Designing a Minibinder Against a Bacterial Alpha/Beta Hydrolase Fold

The target is a bacterial protein of the alpha/beta hydrolase fold, and the sequence used here may represent a single domain. Its binding site consists of a beta strand, the loops at either end, and flanking helices.

Target sequence: MIPEIKSLKFPKSNIISINGIELEVFEAGKENIGNPIVLCHGFPEHAFSWHYQILALAKAGYHVIVPNQRGYGNSSRPKEVTAYDITHLTDDLVAILQLIT

Starting minibinder, 87 residues: QKKKKKKRRRYRNIFMIRVGGRPFYLIFQSVVEVDEDEEDEEEEEEIYREAMRIIRNMRKLNLNVTMVGSAKSDEDLREKLEEFPSQ

Here is the predicted structure of the unmutated complex.
Amino acid sequence: MIPEIKSLKFPKSNIISINGIELEVFEAGKENIGNPIVLCHGFPEHAFSWHYQILALAKAGYHVIVPNQRGYGNSSRPKEVTAYDITHLTDDLVAILQLIT
Amino acid sequence: QKKKKKKRRRYRNIFMIRVGGRPFYLIFQSVVEVDEDEEDEEEEEEIYREAMRIIRNMRKLNLNVTMVGSAKSDEDLREKLEEFPSQ
């Protein structure tokens, strides 16, 4: 019995540089022709909170992108409280969309 | 018997952004804390306000964004996504 088989379900991450920070991003269905979906975790969660959806959506034909937002996982952690307002979070999502288009 | 308790409700707001005429979907997950005896209308108002904040910020960035739904459970999310075209 090979226990590693069940651990192969979650996709690999990559680091992207956007908006002066680095974000850890998980991807599935990159070769799909379907529309992209970006899954944004909430506070205080992580990208892994989407593990139940990421592979199912990729199987449905979507290109699925799941970032760890600033302050989470292996993403950058700027010190200023204002670096975490909604404007910065949405700017990060826009930058992700621009990279995948 | 006991005093009023709070519960955490996870919800997802689903947005569509068109770039070059092609739809991109953004699903933003949030948590709201509500009293257990609170009416659903108050919860839905908070969900709507959060969605409007996101839309306003996206439009400041010149994105063609619309809210296309919301979901309160994994099952609800799956059902809503099945309604959207994959291409």

The binder's second strand lies alongside the target strand, forming backbone hydrogen bonds with target Pro36, Val38 and Cys40. Its first helix meets the target helix bearing Thr90 and Val94, while its second reaches target Gln53 and Leu57. All structures and binding outcomes here are computed predictions, not measurements. Each mutant is made from and compared with the baseline, the best design so far.

1. With Y25R and F84M, predicted affinity is about the same. Arginine at binder position 25 keeps the backbone hydrogen bonds to target Pro36 and Val38, loses contact with Asn35 and gains a hydrogen bond to Tyr62. Binder Phe84 only grazes target Tyr62, and methionine finds no stable partner. Strand pairing uses main-chain atoms, which may explain why so different a side chain is tolerated. Neither edit is kept.

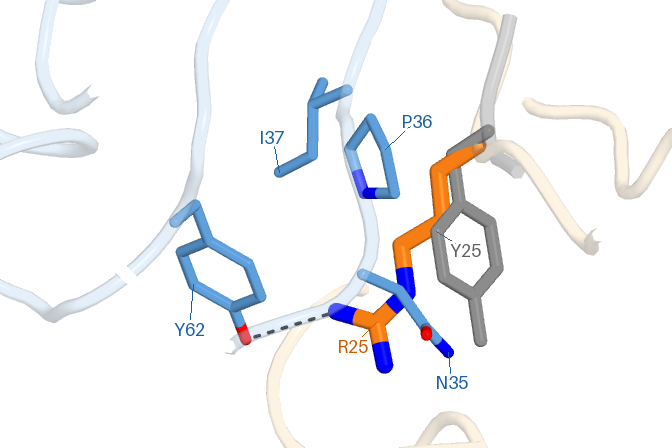
Y25R is shown with target Asn35, Pro36, Ile37 and Tyr62, with the old side chain gray, the new one orange and the target residues blue. These views use one predicted model apiece and draw its polar contacts as dashes; the description keeps to bonds found in a majority of the models.

2. The edit S86V is expected to enhance affinity. In the binder's terminal loop, Ser86 hydrogen-bonds through its backbone to target Asn35 and rests against Tyr62. Valine preserves these interactions and also reaches target Gly61, while the backbone of binder Pro85 gains a hydrogen bond to target Asn35. The branched, nonpolar side chain probably seats the loop more snugly. This mutant becomes the baseline.

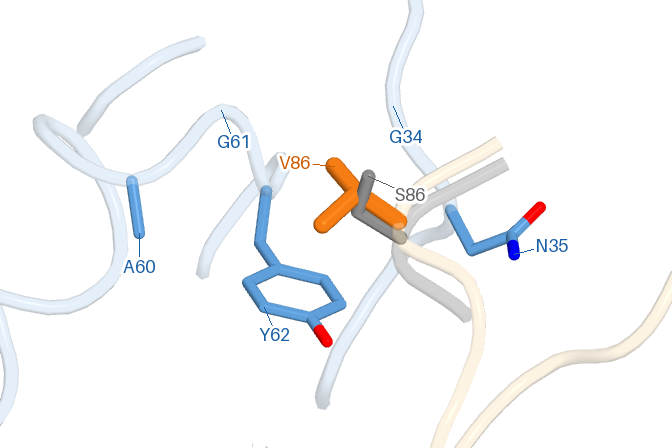
S86V is shown beside target Asn35, Gly61 and Tyr62.

3. K6R leaves predicted binding essentially unchanged. Neither lysine nor arginine makes a lasting target contact from this position in the binder's first strand, and both carry a positive charge. The baseline stands.

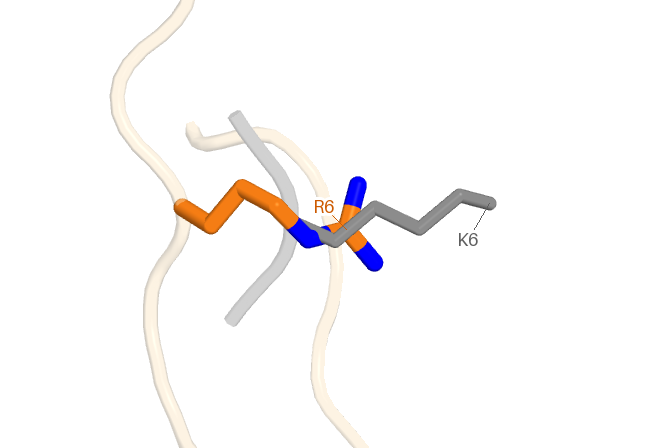
K6R is shown with no target residue near enough to draw.

4. Together, I27K and F28M are predicted to impair binding severely. In the baseline, binder Ile27 pairs with the backbone of target Val38 and Cys40 and nestles against Ile37, Leu39 and Trp50, while binder Phe28 meets target Cys40 and Leu93. The mutant cannot be placed reliably on the target, so its contacts are unknown. Burying a charged lysine among nonpolar groups is a plausible cause, although losing the phenyl ring may contribute. Both edits are discarded.

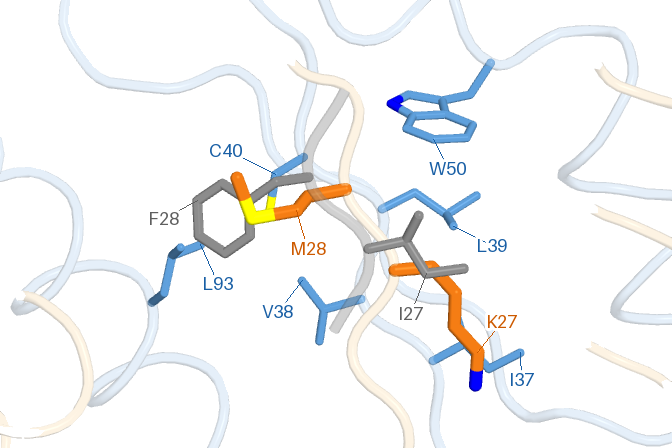
I27K and F28M are overlaid on the earlier design's pose, near target Ile37, Leu39, Cys40, Trp50 and Leu93.

5. Predicted affinity increases with F24I, I27V and L61K. In the binder's first helix, Leu61 touches target Asp91 and Val94; lysine retains both, reaches Thr90 and forms a salt bridge with Asp91. Its hydrocarbon stem and charged tip seem suited to this boundary between nonpolar and acidic surface. Binder Ile24 keeps the phenylalanine's partners, target Pro36, Leu97, Ile100 and Thr101. Binder Val27 loses target Ile37 but preserves the strand pairing and the contacts with Leu39 and Trp50. The salt bridge is an attractive explanation, but no edit is tested alone. All three enter the baseline.

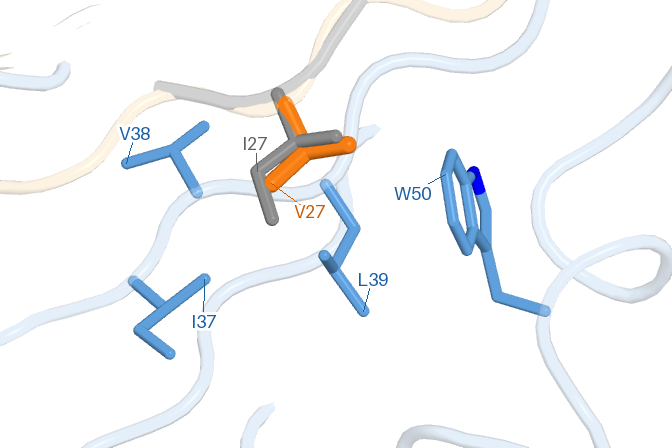
I27V is shown among target Ile37, Val38, Leu39 and Trp50.

6. The Y25F mutant is about as likely to bind as the baseline, by the model. Phenylalanine reproduces the tyrosine's contacts with target Asn35 and Ile37 and its backbone pairing, suggesting that the hydroxyl contributes little. Elsewhere, binder Asn57 gains a hydrogen bond to target Thr90, while binder Arg22 loses those to target Ile33 and Asn35. Tyrosine is retained.

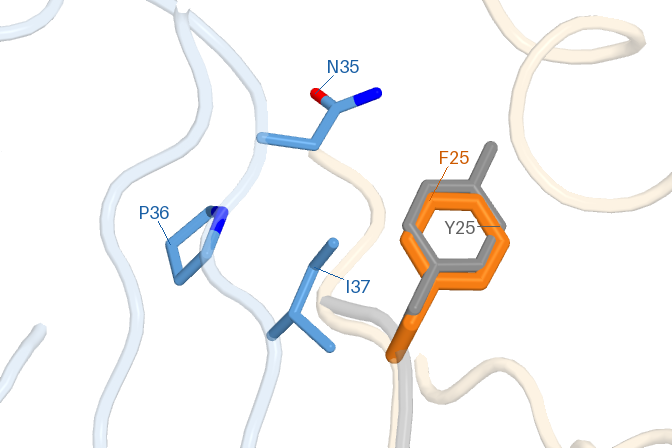
Y25F is shown next to target Asn35, Pro36 and Ile37.

7. Combining E75N, E82R and P85E is expected to reduce affinity. In the binder's second helix, position 75 has no steady contact before or after, and the new Arg82 merely brushes target Tyr62. Binder Glu85 hydrogen-bonds to target Asn35, as the proline backbone does in the baseline, and adds contact with Tyr62. However, binder Arg22 loses its hydrogen bonds to target Ile33, Gly34 and Asn35. Removing the rigid proline may unsettle this region, though the effects cannot be separated. The mutant is set aside.

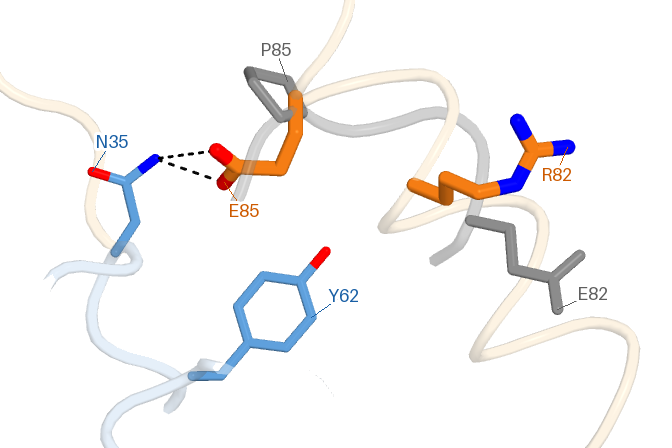
P85E and E82R are shown with target Asn35 and Tyr62.

8. V19S, R22N and I54W produce no clear change in predicted affinity. Binder Ile54 scarcely reaches target Ile86, whereas tryptophan lies against Ile86, Leu89 and Leu93. Meanwhile, binder Ser19 largely withdraws from target Thr101, and the shorter Asn22 gives up the arginine's hydrogen bonds to the target loop at Ile33 to Asn35. Gains on the helix may offset these losses. The baseline is unchanged.

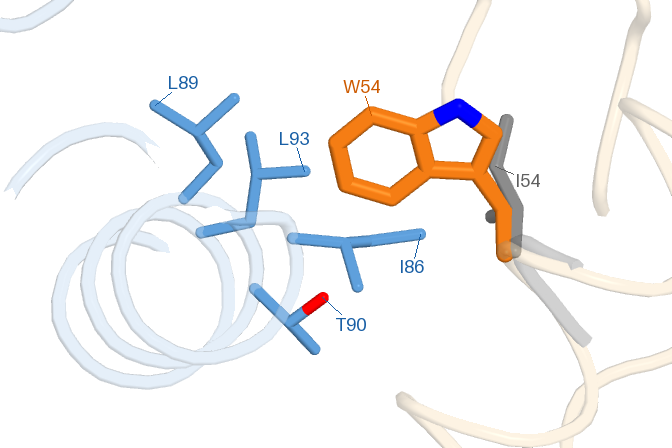
I54W is shown with target Ile86, Leu89, Thr90 and Leu93.

9. The pair L26Y and V86M is predicted to be roughly neutral. Binder Tyr26 adds target Cys40 to the leucine's partners, Val38 and Leu93, and binder Met86 adds target Gly34 to the valine's. At the same time, binder Phe28 loses target Leu93, and binder Lys61 loses target Val94. The larger side chains appear to redistribute the packing without improving it, and neither is carried forward.

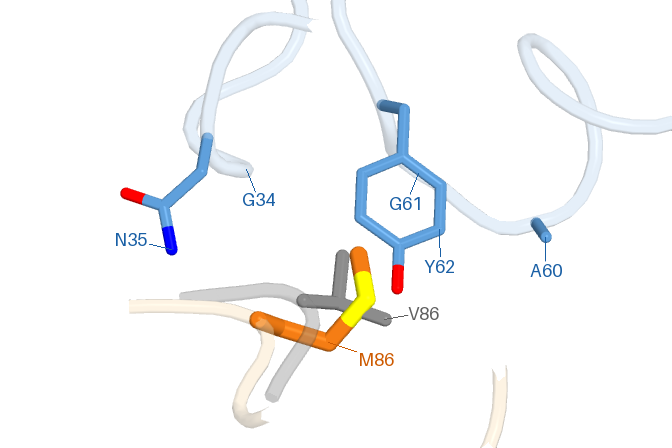
V86M is shown near target Gly34, Asn35, Gly61 and Tyr62.

10. R10Y with V31I is predicted to improve binding. Both positions face target Glu45. Binder Arg10 forms a salt bridge with it; tyrosine instead lies against it and makes a hydrogen bond, while binder Arg8 takes over the salt bridge. Binder Ile31 makes fuller contact with the glutamate than valine does. Closer packing with charge pairing preserved may outweigh the losses: binder Arg12 leaves target Trp50, and binder Gln29 no longer hydrogen-bonds to the glutamate. The edits join the baseline together, their separate contributions unknown.

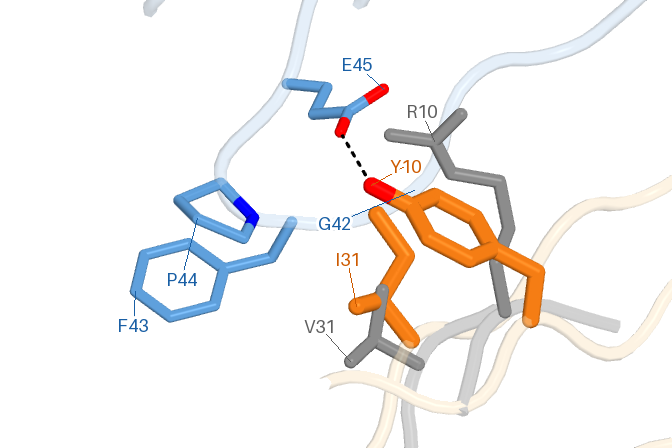
V31I and R10Y are shown beside target Gly42, Phe43, Pro44 and Glu45.

11. With E82R and P85E, predicted affinity decreases sharply. As in mutant 7, binder Arg82 skims target Tyr62, and binder Glu85 engages target Asn35 and Tyr62. Here the neighboring binder Phe84 loses its backbone hydrogen bond to target Tyr62, and binder Ile24 loses target Leu97, although new contacts form with target Trp50 and Gln53. A change in the terminal loop's shape could be responsible, and E75N is evidently not needed for a decline. Neither edit is kept.

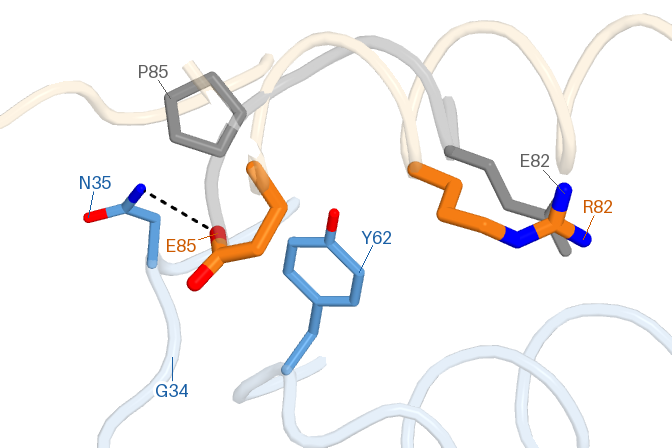
P85E and E82R are shown near target Gly34, Asn35 and Tyr62.

12. The mutant carrying R22Q and P85E is less likely to bind, by the model. Binder Gln22 touches target Pro36 in place of the arginine's hydrogen bonds to Ile33, Gly34 and Asn35. Binder Glu85 again meets target Asn35 and Tyr62, but binder Phe84 loses its bond to the tyrosine and binder Val86 its backbone pairing with the asparagine. Every mutant containing P85E fares worse, suggesting that proline holds the loop in a useful shape, although that edit is never tested alone. The baseline stands.

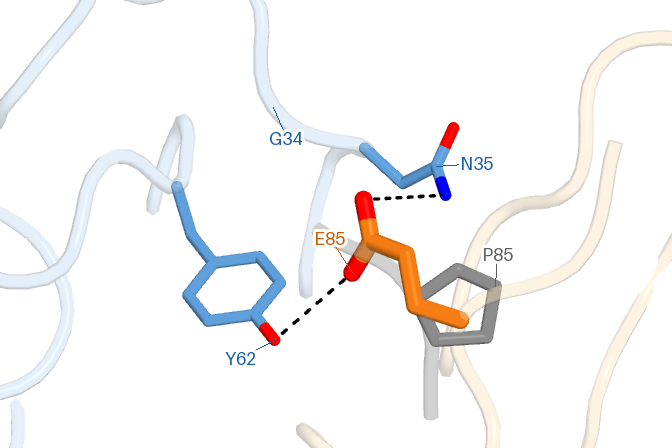
P85E is shown with target Gly34, Asn35 and Tyr62.

13. Y25F and R53E are expected to reduce affinity greatly. Local contacts persist: binder position 25 keeps its strand partners, and position 53, in the first helix, still touches target Ile86. Farther away, binder Arg8 and Tyr10 lose their interactions with target Glu45. Since Y25F alone is neutral on an earlier baseline, suspicion falls on the charge reversal, but the contacts do not show how it would act. Both edits are rejected.

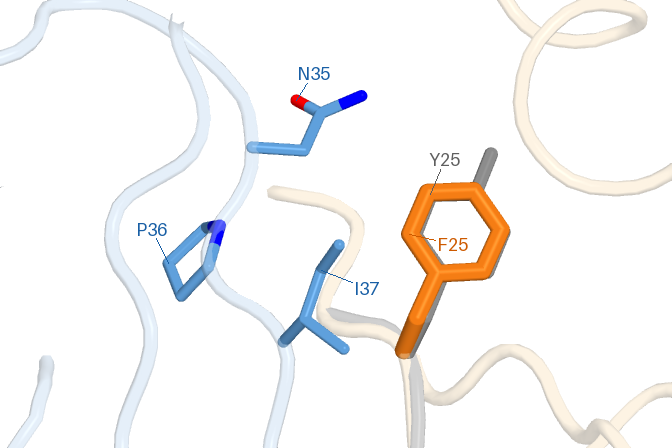
Y25F is shown alongside target Asn35, Pro36 and Ile37.

14. Predicted affinity holds steady with D74P and R78L, both in the binder's second helix. Proline gives up the aspartate's hydrogen bond to target Gln53. Leucine settles against target Ala56 and Leu57, where arginine has no stable contact. Exchanging a polar interaction for nonpolar ones brings no evident net benefit, and the edits are not adopted.

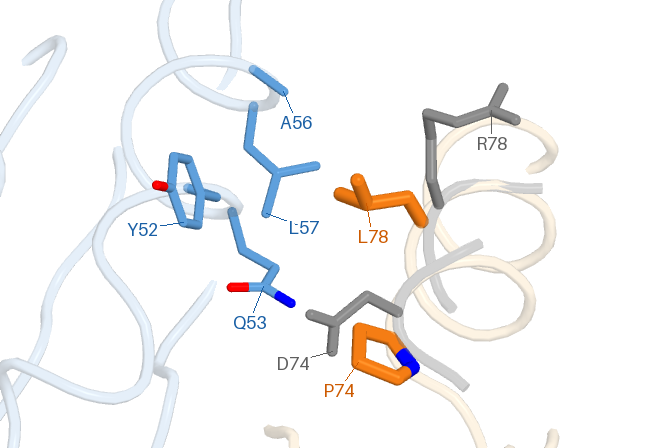
R78L and D74P are shown with target Tyr52, Gln53, Ala56 and Leu57.

15. D74P alone makes little difference to predicted binding. The hydrogen bond to target Gln53 again gives way to a glancing contact, while binder Met58 gains target Leu97. That bond thus appears dispensable, and comparison with mutant 14 suggests that R78L adds little. Aspartate stays.

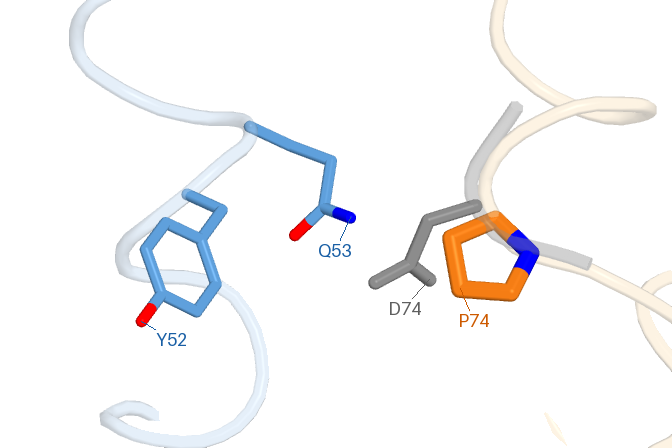
D74P is shown beside target Tyr52 and Gln53.

16. I17V and L63Y are predicted to impair binding. In the binder's first strand, Ile17 rests against target Leu97, which the shorter valine hardly reaches. In a binder loop, Tyr63 keeps the leucine's contact with target Val94 and adds a hydrogen bond to Gln98. As in mutant 13, binder Arg8 and Tyr10 disengage from target Glu45, although binder Gln29 regains its hydrogen bond there. Either the looser packing or this distant rearrangement could account for the result. The baseline is retained.

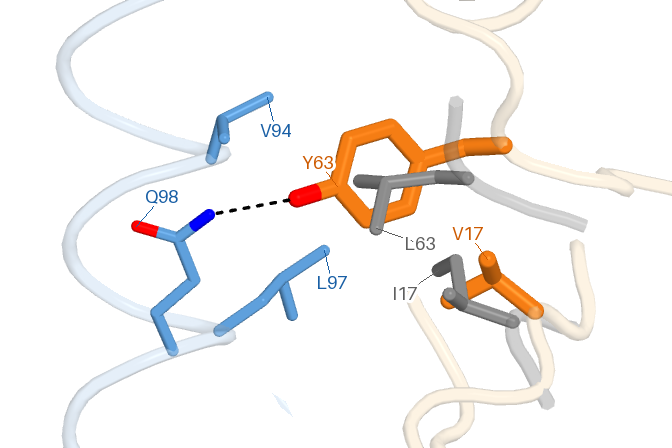
L63Y and I17V are shown with target Val94, Leu97 and Gln98.

17. F28W and L63W leave predicted affinity about level. Binder Trp28 adds target Ile86 and Leu89 to the phenylalanine's partners, Cys40 and Leu93. Binder Trp63 extends beyond target Val94 to Leu97 and Gln98. However, binder Ile24 loses target Ile100, and binder Met58 loses target Thr90. The large rings seem to fit at some cost to their neighbors, and neither is kept.

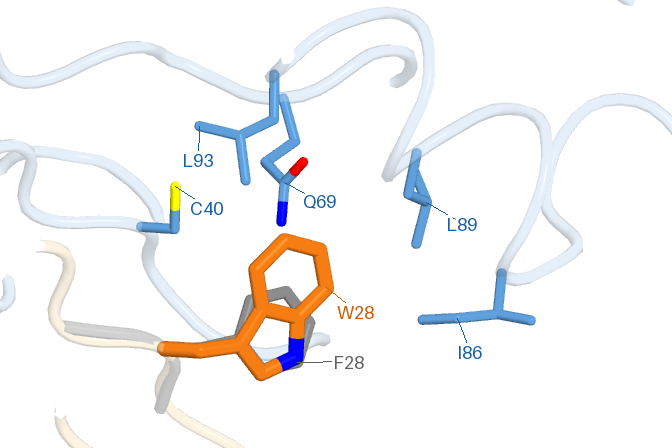
F28W is shown among target Cys40, Gln69, Ile86, Leu89 and Leu93.

The best design overall is mutant 10, which carries R10Y, F24I, I27V, V31I, L61K and S86V. It is predicted to bind far better than the starting design, and its interface is modeled with confidence.

Final sequence: QKKKKKKRRYYRNIFMIRVGGRPIYLVFQSIVEVDEDEEDEEEEEEIYREAMRIIRNMRKKNLNVTMVGSAKSDEDLREKLEEFPVQ

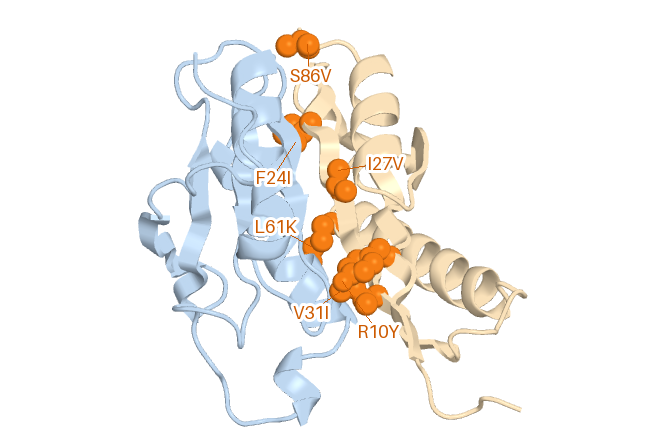
The final complex is shown with the target pale blue, the binder pale orange and the side chains that differ from the start as orange spheres.

The predictions favor a binder whose strand pairs with target Pro36, Val38 and Cys40 through binder positions 25, 27 and 29. Position 27 suits a branched nonpolar residue, valine or isoleucine, facing target Leu39 and Trp50, whereas position 25 tolerates varied side chains. Nonpolar residues at binder positions 17, 24, 26 and 28 cover the target helix around Leu93 and Leu97.

Around this core, the clearest single preference is valine over serine at binder position 86, against target Gly61 and Tyr62. The favored combinations also place binder Lys61 opposite target Asp91 and surround target Glu45 with a positive charge, an aromatic hydrogen-bond donor and a nonpolar side chain, supplied by binder Arg8, Tyr10 and Ile31.

On the evidence of combined edits, the predictions argue against lysine at binder position 27, glutamate in place of binder Pro85 or Arg53, and changes that pull binder Arg8 and Tyr10 away from target Glu45. Extra bulk along the target helices adds contacts in these mutants without raising predicted affinity.